The binder covers a mixed surface on a luciferase domain-containing protein from Sordariomycetes, where helices and loops present hydrophobic side chains among lysines and arginines. It is a nanobody, numbered here sequentially along its chain rather than by an antibody scheme.

Target sequence: MSTAGGYATALVAAASATLLLVAYRDYRAYIALGPHGLPDTLWGWYTQLKLSRYARKDTTVPAPYDIEAEKERYGPHATESFLQDSSSLRQLRRGVRPTIPGFVAPQRQLSALASPEMKEQMNDFLRALVAANPAVLQHELSVLEGLVPAVQLKSHLGVAARPVFLKATKGEMIHVHPPDGSTHLTLSLADSRSVIEQGWGQRHRLSGGLLGWGYTLVYAPRDEREFDVWKGLVWAAARYCCAGIQELKHP

Starting nanobody: QVQLQESGGGLVAAGGSLRLSCAASGNIDLFYDMGWYRQAPGKERELVASIYIFGGKLYADSVKGRFTISRDNAKNTVYLAMASLKPEDTAVYYCAAENLLASTYRYSDGNYVDYWGQGTQVTVSS

Predicted complex (target, then binder):
């Protein structure tokens, strides 16, 4: 027996087995998050791993970019606030931030979930928002997730009507995640910063890269006070996304 | 560089079905959506269906419920299953790849597709 060669081979085998076990556990955690846009398969898991080279980890930093350098790209409303009910929203969210696993996709909340009744109220509000604004908004299957409805720019407005910060989402601006009640939405840079500073949300790991800097996860509302904050954020997102198109009618 | 190769076009009777395939070769990275456009004689090219990198799908109103887009990521291939075909579906069908990361200039000139296939003819007889 070559003692040096035998030990080296055994160490490589043990390291390889450890890495395979770690990868398998990560894959199982990915599958446990449930249906989303990427497949619930090894291929989907591997795809989101490959996306990590375009992903950030500073998702709770309010503005990890130079606002002056970014605002020309995002248009004249990027530094504008669209929040109308600032007293509720300007207060800190109570408690610690919810647990969000580090997957690039899907982004899901594992703690502090919305109740089924709360999720119904949230979806009712989105439907009312679209019903009040049928010329510019639609509520159709999400282009990002494919499994749930999303608020989008009306498809007949065409691609030319899309602001640059909605290109990656094909005009989609808001969707709610059925398992947990967290919400992806696109906010102005000013409002996304405020949401993160106050603890109401965090950026997606692809925000600032494949997605706009304003692409934000808002945490699931736990009660009626937090639902009021959530409604204000949805309204701000919709107004921002439509600011260059049409003034919206509040639901 | 990316090359897109369509196949599966042909002549079919009204009410029939066809399945188009688009094989992508080269360095299609994760920044590109894939989709199908069509162009009838004398008409502008129009979006038929798009499949997003995150799995979402988008259909033109004229084909919803009849056409299904899907993707085999292992083969870098996108499919368009067309059912209940009508003579109005007669067109050249083009595969397209669209860059998710946009510059302001690309949007301002209206050019949203980075790569086109050569097209495949679909003819639906009455």
């Amino acid at each position: 027996m070559s003692t040096a060669g035998g030990y080296a081979t055994a160490l490589v085998a043990a390291a390889s087995a450890t890495l395979l076990l770690v990868a398998y556990r990560d894959y199982r955690a990915y599958i446990a998050l449930g249906p989303h846009g990427l497949p619930d398969t090894l291929w989907g898991w591997y795809t989101q791993l490959k996306l990590s080279r375009y992903a950030r980890k500073d998702t709770t930093v309010p503005a990890p970019y130079d606002i002056e350098a970014e605002k020309e790209r995002y248009g004249p409303h990027a530094t504008e606030s669209f929040l109308q009910d600032s007293s509720s929203l300007r207060q800190l969210r109570r408690g610690v931030r919810p647990t969000i696993p580090g997957f690039v996709a899907p982004q899901r909340q594992l703690s502090a979930l919305a109740s089924p009744e709360m999720k119904e109220q949230m979806n009712d509000f989105l439907r009312a928002l679209v019903a009040a604004n049928p010329a510019v908004l639609q509520h159709e299957l999400s282009v990002l997730e494919g499994l749930v409805p999303a608020v989008q720019l009306k498809s007949h407005l065409g691609v030319a009507a899309r602001p640059v910060f909605l290109k990656a989402t094909k005009g989609e601006m808001i969707h709610v995640h059925p398992p947990d009640g967290s919400t992806h939405l696109t906010l102005s840079l000013a409002d996304s910063r405020s949401v993160i500073e106050q603890g109401w949300g965090q950026r997606h790991r692809l925000s600032g890269g494949l997605l706009g800097w304003g692409y934000t996860l808002v945490y699931a509302p736990r009660d009626e006070r937090e639902f009021d904050v959530w409604k204000g954020l949805v309204w701000a997102a919709a107004r921002y996304c439509c600011a260059g198109i049409q003034e919206l009618k509040h639901p | 560089q990316v090359q897109l190769q369509e196949s599966g076009g042909g002549l079919v009777a009204a009410g029939g079905s066809l399945r188009l395939s688009c094989a992508a070769s080269g360095n299609i990275d994760l920044f590109y959506d894939m989709g199908w456009y069509r162009q009838a004689p004398g008409k502008e090219r129009e979006l038929v269906a798009s499949i997003y990198i995150f799995g979402g799908k988008l259909y033109a109103d004229s084909v919803k419920g009849r056409f299904t887009i899907s993707r085999d990521n292992a083969k870098n291939t996108v499919y368009l299953a067309m059912a209940s075909l009508k003579p109005e579906d007669t067109a050249v069908y083009y595969c397209a790849a669209e860059n998710l990361l946009a510059s302001t200039y690309r949007y301002s000139d209206g050019n949203y597709v980075d790569y086109w296939g050569q097209g495949t003819q679909v003819t639906v007889s009455s």

At the start, the binder's CDR1 meets target Lys50, Tyr54, Lys170 and Leu210. CDR2 lies against target Leu38, Leu51, Val143, Leu144, Ala168 and Leu206, while CDR3 reaches target Val159, Val164, Lys170 and Leu210. All structures and outcomes here are computed, so they are plausible predictions that no measurement has checked. Every change is in the binder, and each mutant is built on and compared with the incumbent, the best design so far.

## Tyr107Ile

Tyr107, in CDR3, packs against target Val164. What happens if isoleucine replaces the ring?

Prediction: The change is neutral. Ile107 keeps the Val164 contact and adds target Arg73, so an aromatic ring seems unnecessary here.

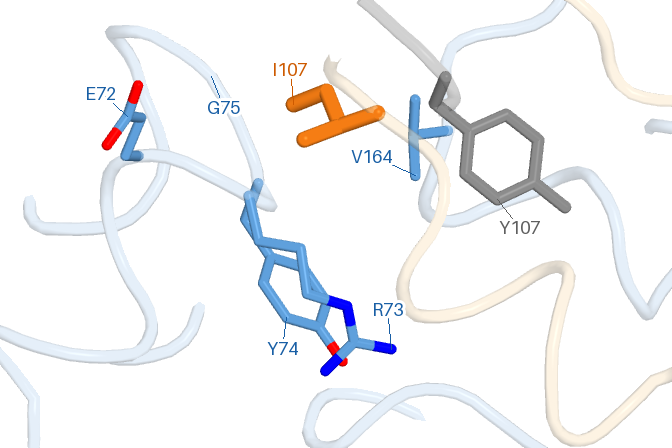
Tyr107Ile near target Arg73 and Val164, with the old side chain in gray, the new in orange and target residues in blue. Throughout, dashed lines are the polar contacts of just the one model drawn; the text goes by what most predictions agree on, which may be fewer bonds.

## Tyr107Val

How does the still smaller valine fare in place of the same tyrosine against target Val164?

Prediction: The modelled interface holds steady. Val107 only grazes Val164, suggesting that this contact contributes little. The starting design remains the incumbent.

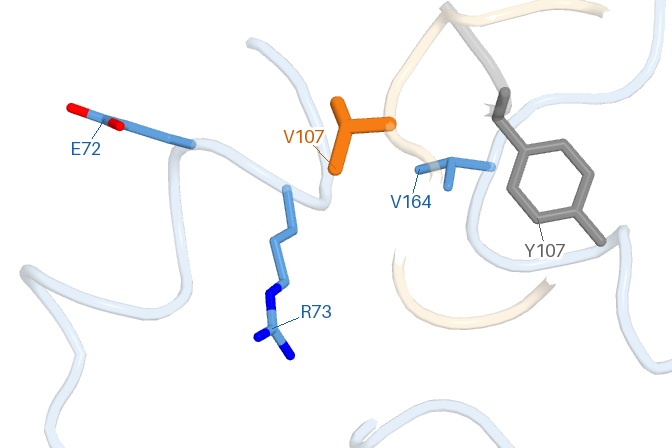
Tyr107Val with target Glu72, Arg73 and Val164.

## Phe54Ser + Ala102Trp

Phe54, in CDR2, packs against target Leu51 and Leu206 and forms a backbone hydrogen bond with target Leu38. Ala102 has no steady contact. What follows from shrinking one and enlarging the other?

Prediction: The pair is computed to be strongly unfavorable, and the model cannot place the binder reliably. Serine may leave a hydrophobic hollow unfilled, or tryptophan may crowd CDR3. The two effects cannot be separated.

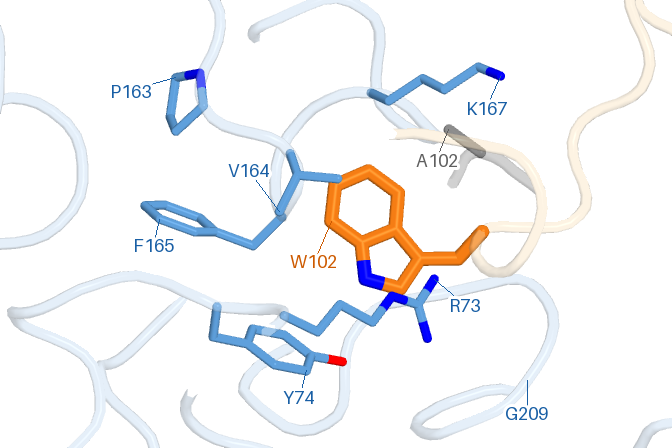
Ala102Trp laid onto the earlier pose, near target Arg73, Val164 and Lys167.

## Phe31Glu + Thr104Phe

Phe31 rests on target Tyr54 and Leu210, while Thr104 brushes target Arg73. How does an acid at the first site combine with a ring at the second?

Prediction: The result is neutral. Glu31 forms a salt bridge with target Arg53, and both packs against and hydrogen-bonds to target Tyr54. Phe104 lies on target Gly208 and Gly209, and binder Asp29 pairs with target Lys50. These gains may merely offset lost hydrophobic packing.

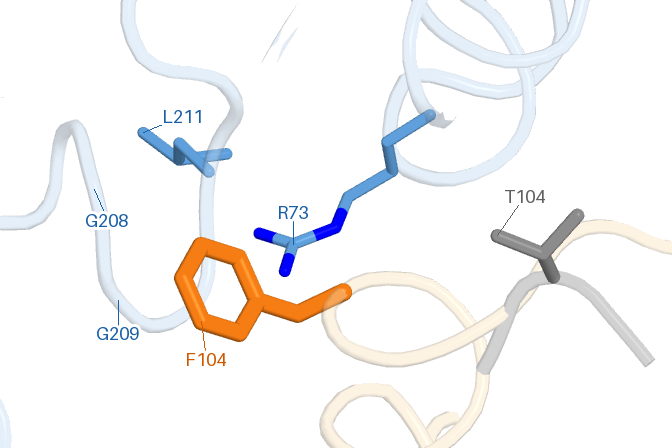
Thr104Phe with target Arg73, Gly208 and Gly209.

## Tyr52Arg + Phe54Arg

Tyr52 packs against target Val143, Leu144 and Ala168, and hydrogen-bonds to the Ala168 backbone. Phe54 sits against target Leu51 and Leu206. What do two arginines do in their place?

Prediction: The modelled interface deteriorates sharply, leaving no trustworthy pose. Positive charges probably suit this hydrophobic patch poorly, especially with target Lys170 nearby, though neither change is tested alone.

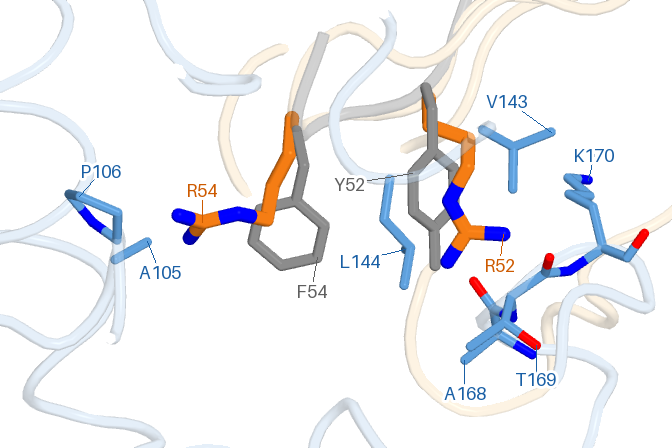
Tyr52Arg + Phe54Arg laid onto the earlier pose, near target Val143, Leu144, Ala168 and Lys170.

## Leu58Val + Asn99Pro

Leu58 touches target Val143, and Asn99 has no stable partner. What comes of a shorter side chain in CDR2 and a stiffer backbone in CDR3?

Prediction: Little changes, and the incumbent stays. Val58 still reaches Val143 and Pro99 makes no steady contact, so both seem tolerated. The framework contact with target Trp43 passes from binder Asn73 to Ala74.

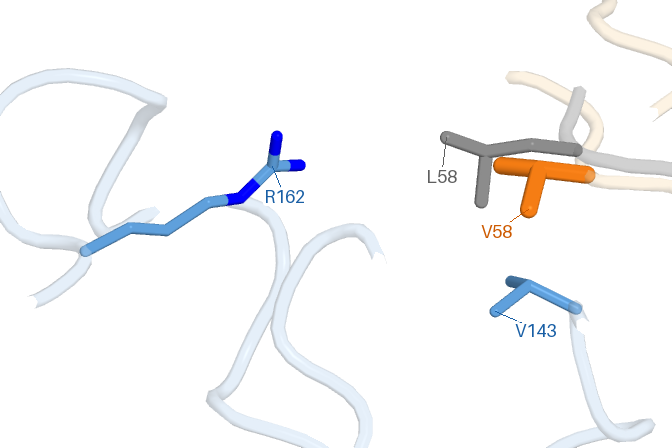
Leu58Val with target Val143 and Arg162.

## Leu101Glu + Tyr112Asp

Leu101 packs against target Leu210, and Tyr112 against target Val159. What is the effect of turning both into acids?

Prediction: The pair is beneficial, and this mutant becomes the incumbent. Glu101 keeps only a glancing contact with Leu210, while Asp112 packs against target Lys167 and forms a salt bridge with it. Negative charge plausibly complements this basic region, but the credit belongs to the pair.

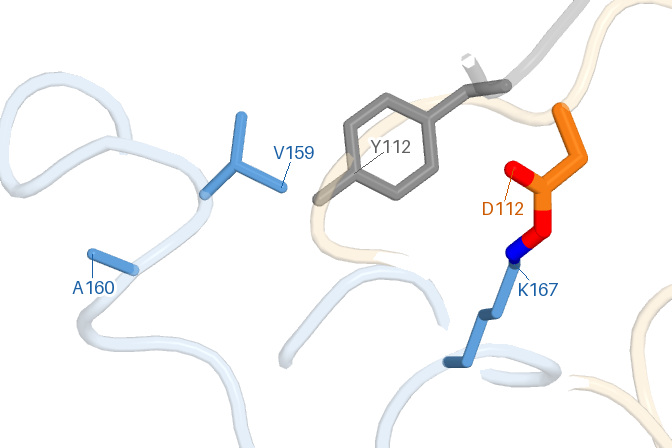
Tyr112Asp with target Val159, Ala160 and Lys167.

## Ile53Val

Ile53 lightly touches target Leu38 and Leu51. What does removing one methyl group do?

Prediction: The change is computed to be unfavorable and is dropped. Val53 still skims Leu38 but loses Leu51. Isoleucine may help fill the space beside binder Phe54, although such faint contacts explain the result only partly.

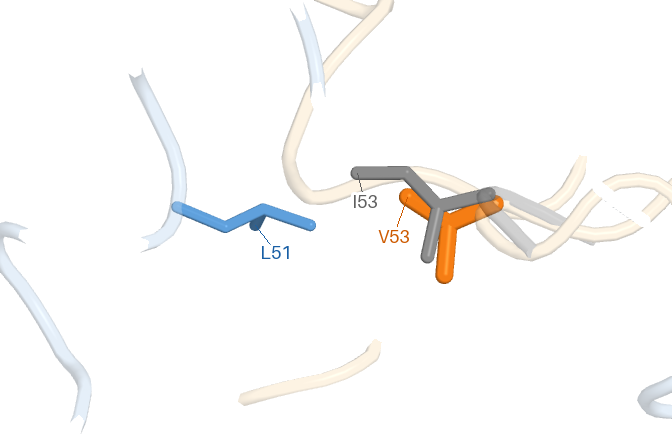
Ile53Val with target Leu51.

## Tyr105Ala

Tyr105 leans on target Arg73. How does the design respond when the ring is cut back to a methyl group?

Prediction: The effect is neutral. Ala105 hydrogen-bonds to Arg73 through its backbone. Binder Phe54 gains target Leu210, and binder Glu98 and Leu100 gain target Lys167. The ring appears dispensable, but the incumbent stays.

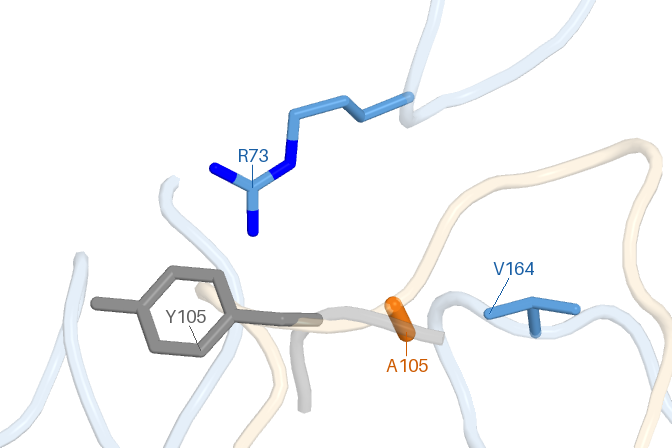
Tyr105Ala with target Arg73 and Val164.

## Ser103Leu

Ser103 lies against target Lys167. What happens with a larger, nonpolar side chain here?

Prediction: The modelled interface improves, and Leu103 is carried forward. It packs against target Leu210, and the pose shifts. Binder Tyr32 now hydrogen-bonds to the target Ala168 backbone and touches Leu210, while binder Leu100 moves from Ala168 to target Tyr54. Binder Phe31 leaves Tyr54, and binder Tyr105 leaves target Arg73. The benefit may come from this reseating as much as from the leucine's own contact.

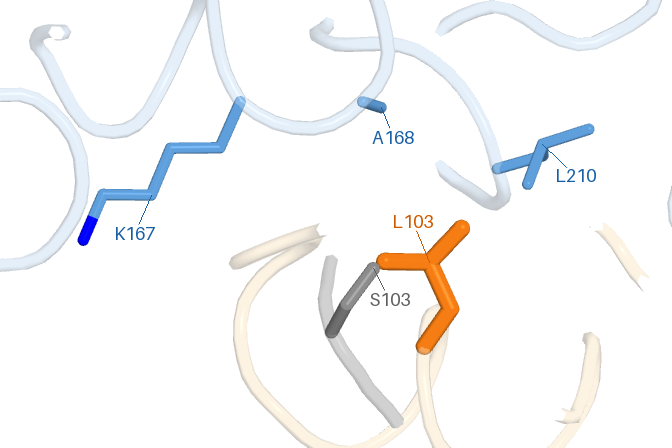
Ser103Leu with target Lys167, Ala168 and Leu210.

## Leu103Ala + Tyr107Lys

In the incumbent, Leu103 meets target Leu210 and Tyr107 meets target Arg73. How do alanine and lysine compare?

Prediction: They are deleterious together and are discarded. Ala103 merely brushes target Lys167, and Lys107 finds no steady partner. The pose shifts again: binder Phe31 settles on target Leu51, Tyr54 and Leu210, binder Tyr32 loses its hydrogen bond and its Leu210 contact, and binder Phe54 loses Leu51. A small residue at 103 may undo the previous reseating, though lysine near Arg73 could also contribute.

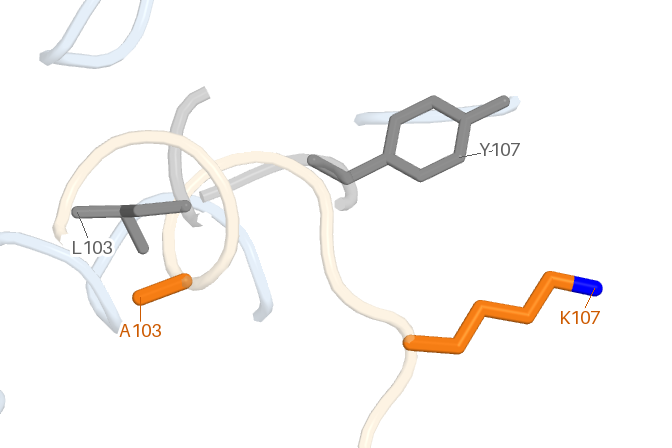
Leu103Ala + Tyr107Lys, with the old binder laid onto the new pose.

## Lys57Ala

Lys57, in CDR2, makes slight contact with target Val143. What does removing its charge and length do?

Prediction: The computed effect is neutral. Ala57 grazes target Ser142 and Val143, and binder Tyr32 loses target Leu210. Position 57 seems peripheral, and lysine stays.

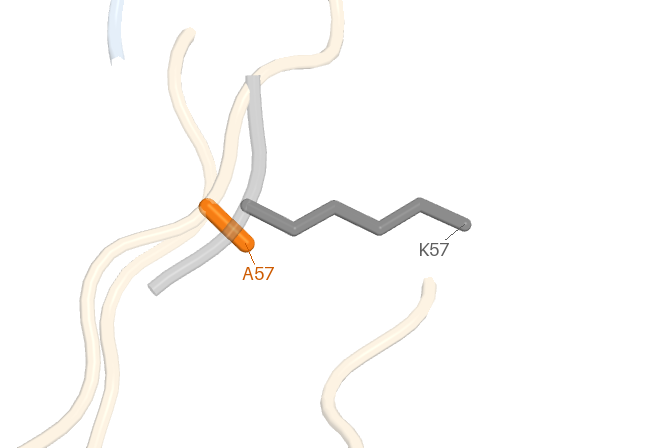
Close-up of Lys57Ala.

## Asp112Glu

In the incumbent's present pose, Asp112 has no steady contact. What does a longer acid do?

Prediction: The modelled interface is no better or worse, so aspartate stays. Glu112 forms a salt bridge with target Arg162, binder Gly56 regains a backbone hydrogen bond with target Val143, and binder Tyr32 loses target Leu210. An exposed salt bridge may be worth little in water.

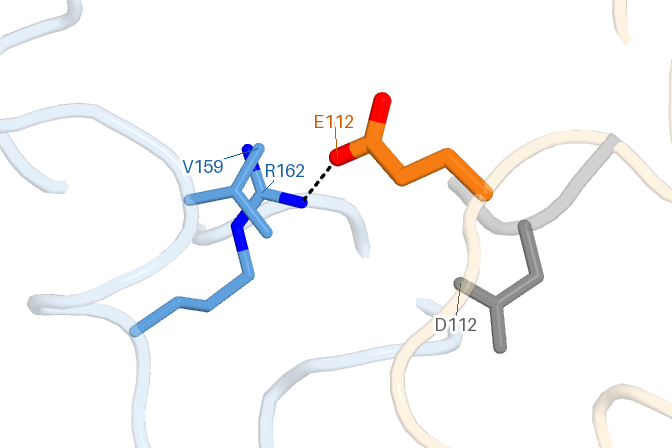
Asp112Glu with target Val159 and Arg162.

## Gly55Ile + Asn111Ser

Gly55 lies in light contact with target Gly37 and Leu144, and Asn111 has no lasting contact. What results from adding bulk at one and trimming the other?

Prediction: The mutant is strongly deleterious, with no dependable pose. Isoleucine may crowd the target loop or distort a CDR2 turn that needs glycine, but a role for Ser111 cannot be excluded.

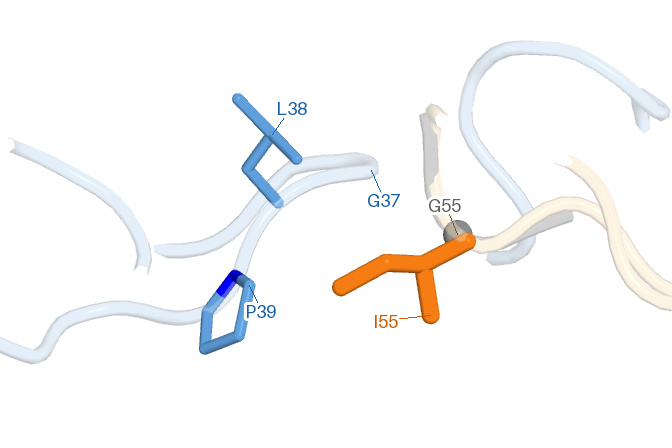
Gly55Ile with target Gly37, Leu38 and Pro39.

## Asp33Ser + Ser108Tyr

Asp33 forms a salt bridge with target Lys170, while Ser108 skims target Val164 and Lys167. What is the balance if one loses its charge and the other gains a ring?

Prediction: The pair is computed to be favorable and gives a new incumbent. Ser33 has no steady contact, and Tyr108 packs against Val164. Binder Gly56 regains its backbone bond with target Val143, while binder Tyr32 and Leu103 lose target Leu210. The ring may add useful packing, and other binder acids may suffice for Lys170, but neither change is isolated.

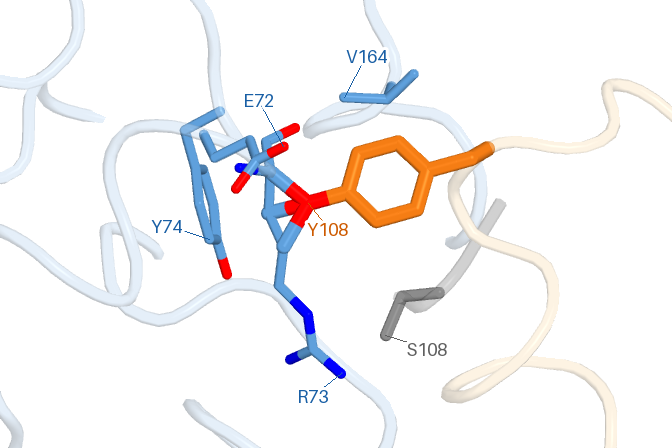
Ser108Tyr with target Arg73, Tyr74 and Val164.

## Tyr105Thr + Asp112Glu

Tyr105 now has no steady partner, whereas Asp112 bridges target Arg162 and Lys170. How do threonine and glutamate fare here?

Prediction: The combination is neutral and is not kept. Thr105 also lacks a steady contact. Glu112 packs against target Val159 and pairs with Arg162 alone, and binder Phe54 loses its backbone bond with target Leu38. Either acid seems acceptable at 112.

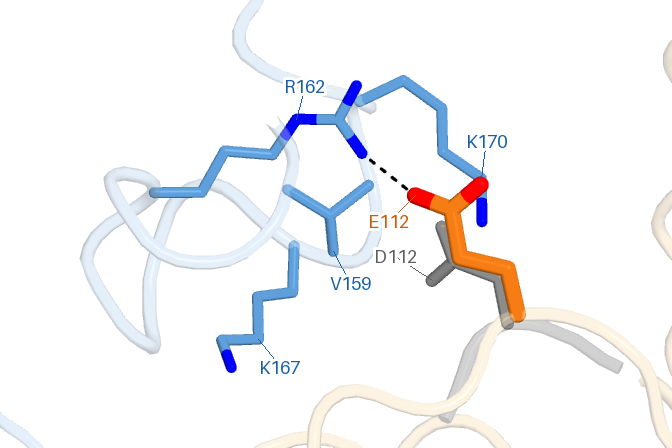
Asp112Glu with target Val159, Arg162, Lys167 and Lys170.

## Lys57Ala in the new incumbent

Lys57 now brushes target Ser142 and Val143. What does alanine do in this setting?

Prediction: The modelled interface is essentially unchanged. Ala57 makes the same light contacts, again suggesting a peripheral position, and the incumbent stays.

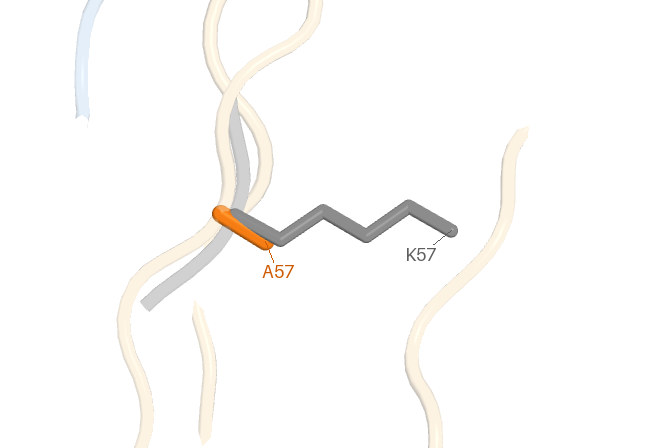
Close-up of Lys57Ala.

## What the target wants

The best design carries Asp33Ser + Leu101Glu + Ser103Leu + Ser108Tyr + Tyr112Asp. It is predicted to be far better than the start, with moderate confidence in its interface.

Final nanobody: QVQLQESGGGLVAAGGSLRLSCAASGNIDLFYSMGWYRQAPGKERELVASIYIFGGKLYADSVKGRFTISRDNAKNTVYLAMASLKPEDTAVYYCAAENLEALTYRYYDGNDVDYWGQGTQVTVSS

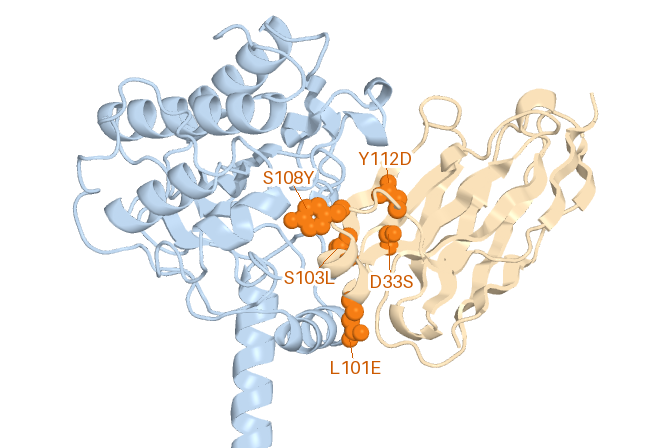
The final complex, with the target in pale blue, the binder in pale orange and side chains that differ from the start as orange spheres.

The predictions favor keeping CDR2 intact as a hydrophobic anchor. Binder Tyr52 rests on target Val143 and Lys170, Ile53 on target Thr47 and Leu51, and Phe54 on target Leu51, Ala105, Leu144 and Leu206. The backbones of binder Phe54 and Gly56 hydrogen-bond to target Leu38 and Val143.

Around that anchor, they favor sizeable nonpolar or aromatic side chains: binder Leu100 on target Leu51, Tyr54 and Leu210, binder Leu103 and Tyr32 on target Ala168, and binder Tyr108 on target Val164. Acids suit the polar and basic edges. Binder Asp29 pairs with target Lys50 and Arg53, Glu98 with target Lys170, and Asp112 with target Arg162 and Lys170, while Glu101 hydrogen-bonds to target Tyr54. An added salt bridge, however, does not guarantee a predicted gain.

Binder positions 57, 58, 105 and 107 tolerate smaller residues. The predictions argue against shortening Ile53 and, on the evidence of paired changes, against replacing the CDR2 aromatics with small or positively charged residues, adding bulk at Gly55, or shrinking Leu103.